Client: Which residue stands out at this site on 50S ribosomal protein L15 from Alphaproteobacteria?

Consultant: A target lysine at the start of a helix, surrounded by acidic side chains from both antibody chains. All structures and binding outcomes here are computed predictions, not experimental findings.

Client: The target sequence is: MPIHRRLPKRGFVNIFRKTYVEVNIGNVQKSIDDGRIDATKPIDTASLQSAGLVGKPKDGVRLLANGDVSAKIEIHVAGASKSAISAVEKAGGSVVLPASAASE

The starting antibody Fv is: VH: QVQLPESGPRLVKPSETLSLTCSVSGESITTSKYAWTWIRQHPGKGLEWIGNILYSGITNYSPSLKTRLTISIDTSKNQFYLRLNSATAADTAVYYCARQKAYTFYNGVEHSHIDVWGQGTTVTVSS VL: DIVMTQSPLSLPVTPGEPASISCRSSQSLQDYDGDNDLDWYLQKPGQSPQLLIYLVPVHFSGVPDRFSGSGSGTYFTLKISRVEAEDVGVYYCMQTFQLPLTFGQGTKVEIK

Numbering sequentially along each chain, what holds them together?

Consultant: That lysine, target K82, forms salt bridges with heavy E110, light D31 and light D37. Heavy Y103 and F105 cover target I85, while heavy K101 pairs with target E89, and light D33 with target R62. Each candidate is compared with the reference, the best design so far.

Client: How does heavy Y106W + light L55F fare?

Consultant: It ranks far worse. Light L55, in CDR-L2, rests against target K82, whereas heavy Y106, in CDR-H3, has no lasting contact. Phenylalanine might crowd the lysine, but the candidate cannot be placed reliably, and this comparison cannot separate the substitutions.

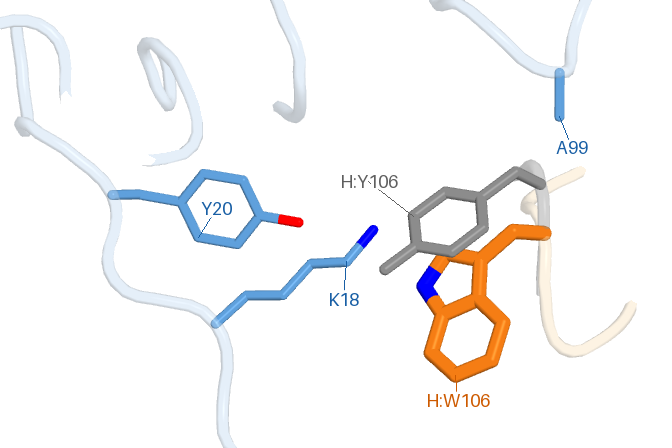
Heavy Y106W is overlaid on the reference pose near target K18, Y20 and A99, with the old side chain gray, the new one orange and target residues blue. Only one of the repeated predictions is pictured each time, with dashes for its possible hydrogen bonds; the discussion ignores those that don't recur across predictions.

Client: What about heavy Y55W + heavy Y103N + light Y32R?

Consultant: It is predicted to bind worse. Of these positions, only heavy Y103 steadily engages the target, lying against K82 and I85. A small, polar asparagine would plausibly lose that packing, though the new arrangement is uncertain and the other substitutions may contribute.

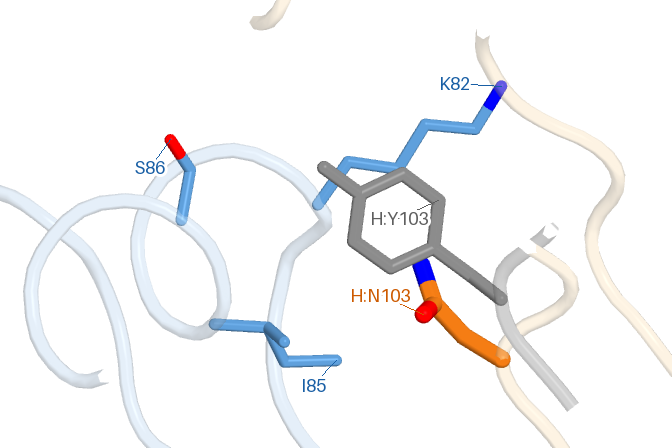
Heavy Y103N is shown with target K82, I85 and S86.

Client: And heavy Y55S?

Consultant: It ranks about the same, so the reference stays. Neither side chain at this CDR-H2 position holds the target. The pose shifts, bringing heavy F105 and light D33 to target R10 and light F97 to target K9, without a net advantage.

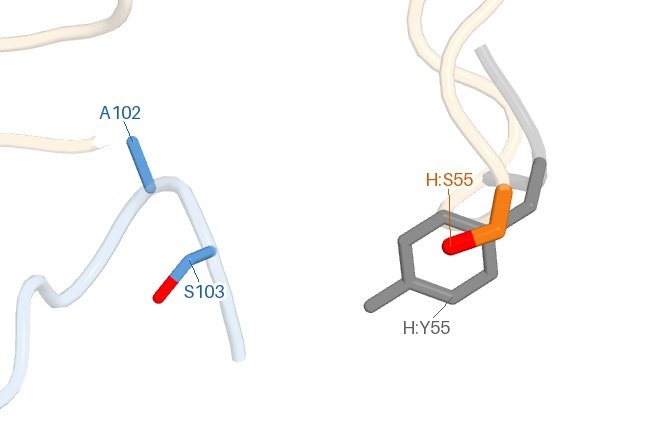
Heavy Y55S appears with target A102 and S103.

Client: What happens with heavy T104E + heavy F105Y + light Y32I?

Consultant: That candidate ranks lower. In the reference, heavy F105 lies against target I85 and L97, heavy T104 grazes L97, and light Y32 has no stable partner. A charge and a hydroxyl may suit this hydrophobic patch poorly, but no dependable pose confirms that.

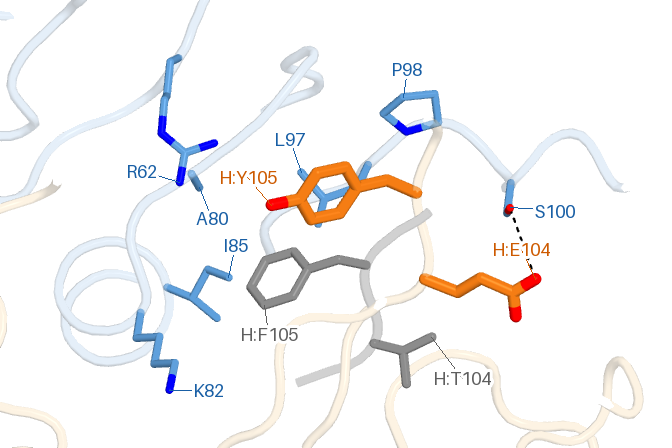
Heavy T104E + F105Y is shown with target residues including K82, I85 and L97.

Client: And heavy Y106W alone?

Consultant: Its ranking is essentially unchanged, and it is not kept. In a shifted pose, tryptophan only brushes target N14, S100, A101 and A102, where tyrosine has no steady hold. This suggests the earlier pair's large drop comes from light L55F, alone or in combination.

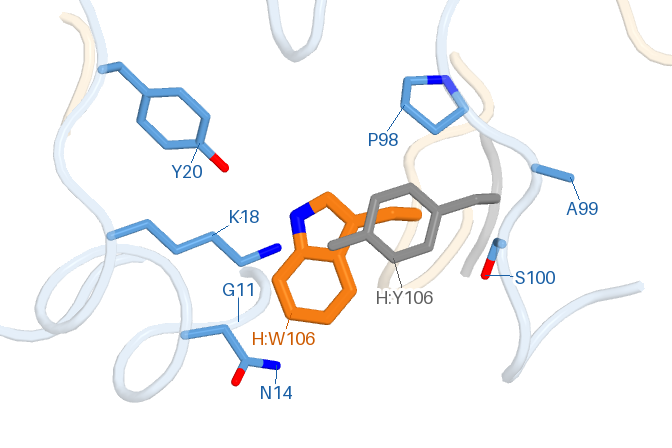
Heavy Y106W appears with target residues including N14, K18 and S100.

Client: How about heavy E110Q + light D35T + light V58S?

Consultant: Predicted binding is far worse. Glutamine removes the charge that heavy E110 offers target K82. Light D35, in CDR-L1, hydrogen-bonds to the backbone of target K82 and S83 and to the S83 side chain, while light V58 merely skims target S86 and K90. Losing either acid could be costly, but the new geometry is unresolved.

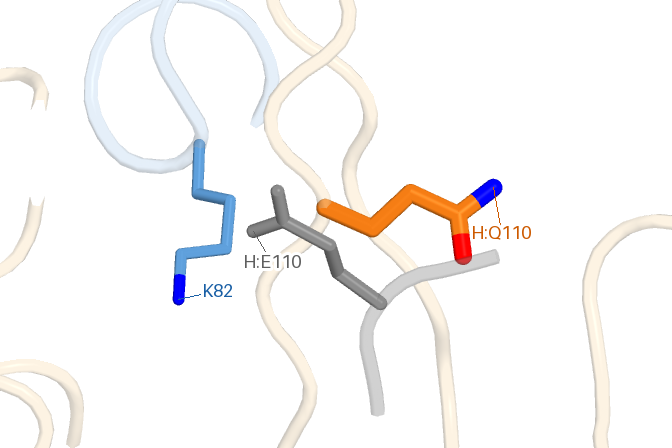
Heavy E110Q is overlaid on the reference pose beside target K82.

Client: What does light Y54R do?

Consultant: It ranks far lower. This framework tyrosine both hydrogen-bonds to target S86 and presses against it. Arginine yields no trustworthy pose; a flexible cation may be a poor replacement for the ring, especially near target K90.

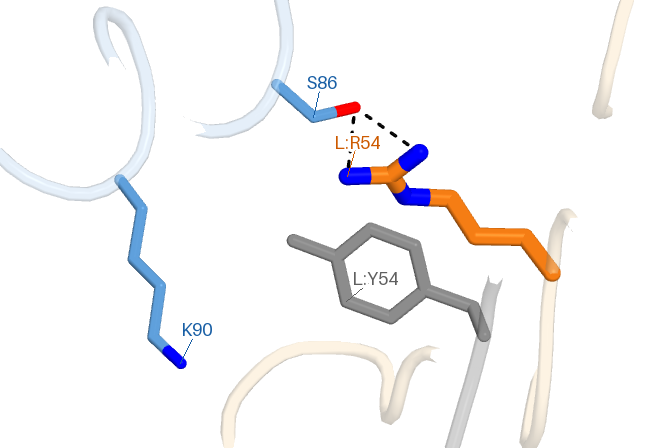
Light Y54R is shown with target S86 and K90.

Client: And light Y54S?

Consultant: It also ranks far worse. Its placement is uncertain, but serine's hydroxyl probably cannot reach target S86. Since a small neutral residue fails too, loss of tyrosine's shape and reach explains both results better than charge does.

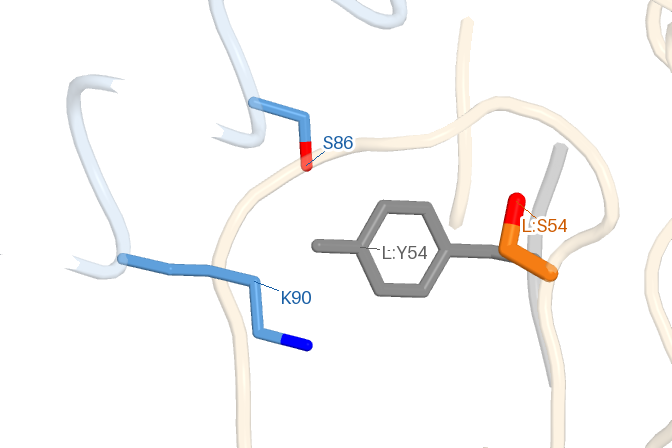
Light Y54S is overlaid on the reference pose near target S86 and K90.

Client: What about heavy Y106L + light Y32F + light D33N?

Consultant: It is predicted to bind far worse. Light D33 pairs with target R62 and sits against S81, while neither tyrosine has a steady contact. Neutralizing that salt bridge is a plausible cause, though it is not isolated and the complex is poorly defined.

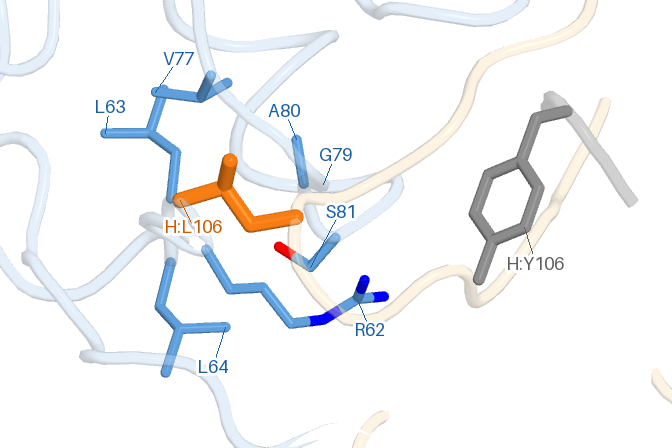
Heavy Y106L is overlaid on the reference pose, with target residues including R62, L64 and S81.

Client: How does heavy Y106T + light D35W compare?

Consultant: It ranks far lower. Heavy Y106 has no stable contact to lose, but light D35 meets the start of the target helix at K82 and S83, where exposed backbone amides typically welcome a carboxylate. Bulky tryptophan cannot accept those hydrogen bonds, which may explain why no convincing pose emerges.

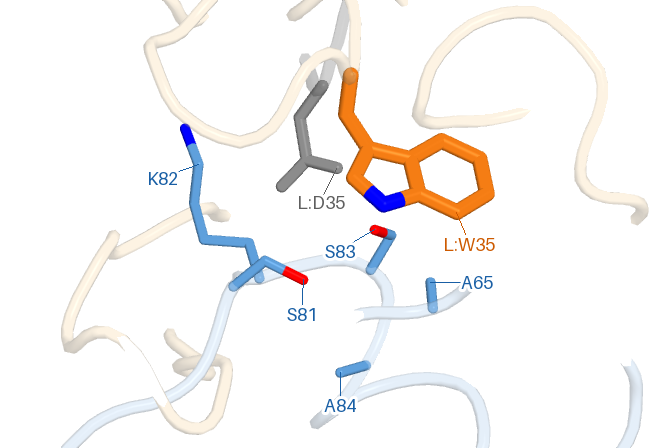
Light D35W is overlaid on the reference pose near target S81, K82 and S83.

Client: And heavy K101R?

Consultant: It ranks better and becomes the reference. This CDR-H3 position keeps its salt bridge to target E89, the pose shifts, and heavy E110 gains packing against target K82. Arginine's longer reach and broad guanidinium group may allow a more favorable pairing.

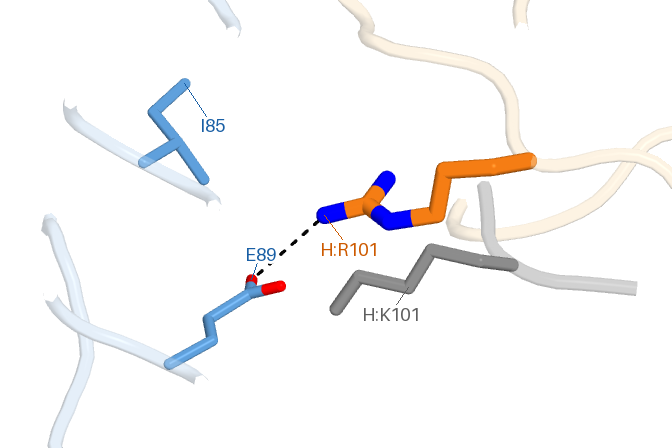
Heavy K101R is shown with target I85 and E89.

Client: What does light D35E do?

Consultant: It is predicted to bind far worse than the new reference. The charge survives, yet aspartate's hydrogen bonds to target K82 and S83 give way to an unsettled pose. Together with the threonine and tryptophan candidates, this suggests the helix end needs a carboxylate at aspartate's exact length.

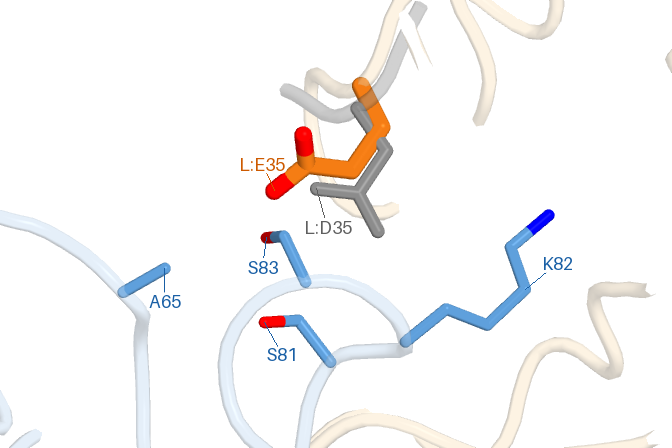
Light D35E is overlaid on the reference pose beside target S81, K82 and S83.

Client: How about heavy T104N + light Y32R?

Consultant: It ranks higher, and both substitutions carry forward. Heavy T104 grazes target L97 and, in the current reference, light Y32 rests on target L7; neither replacement keeps a steady contact. The pose shifts, and heavy E110 loses its added packing on target K82. The contacts do not explain this gain.

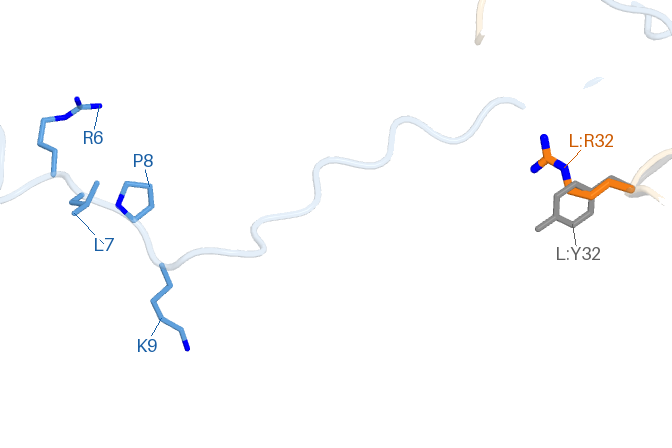
Light Y32R appears with target R6, L7, P8 and K9.

Client: And heavy I58R + heavy H111F + light V58I?

Consultant: It is predicted to bind better and becomes the reference. Where light V58 skims target S86 and K90, isoleucine settles against S83, while light L55 loses its own contact there. Heavy R58 newly brushes target A102, and heavy position 111 stays without a stable partner. The larger aliphatic side chain may fit better, but no substitution earns sole credit.

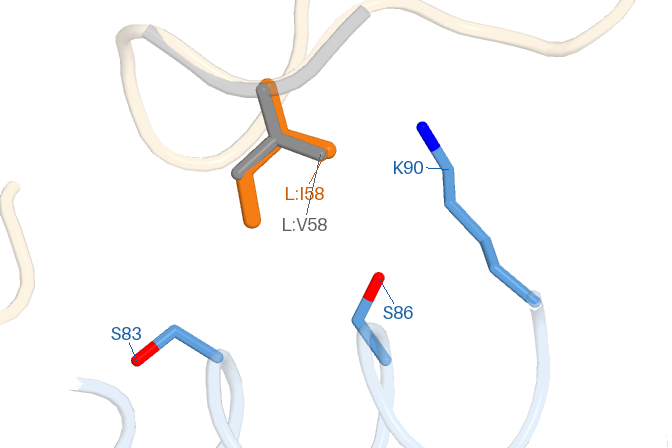
Light V58I is shown with target S83, S86 and K90.

Client: Which design is best overall?

Consultant: That one, carrying heavy I58R + K101R + T104N + H111F and light Y32R + V58I. It ranks far better than the start, with a confidently predicted interface, although light R32 lies near the like-charged target R62.

Its sequence is: VH: QVQLPESGPRLVKPSETLSLTCSVSGESITTSKYAWTWIRQHPGKGLEWIGNILYSGRTNYSPSLKTRLTISIDTSKNQFYLRLNSATAADTAVYYCARQRAYNFYNGVEFSHIDVWGQGTTVTVSS VL: DIVMTQSPLSLPVTPGEPASISCRSSQSLQDRDGDNDLDWYLQKPGQSPQLLIYLVPIHFSGVPDRFSGSGSGTYFTLKISRVEAEDVGVYYCMQTFQLPLTFGQGTKVEIK

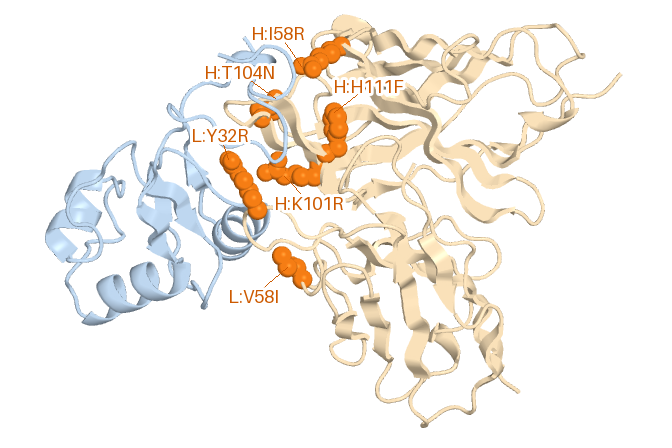
The final complex shows the target in pale blue and the binder in pale orange, with side chains that differ from the start as orange spheres.

Client: So what does this target want from a binder?

Consultant: The predictions favor acids at heavy 110, light 31 and light 37 around target K82, aspartate at light 35 for the helix start, and aspartate at light 33 for target R62. They prefer arginine to lysine at heavy 101, opposite target E89. Aromatic heavy Y103 and F105 cover the patch around target I85, light Y54 meets target S86, and the backbone of light H59 bonds to target K90. Aliphatic residues suit light 55 and 58.

The clearest things to avoid are lengthening light D35 and replacing light Y54. Combined substitutions also argue, less directly, against neutralizing the interface acids, enlarging light L55 or making heavy Y103 and F105 more polar.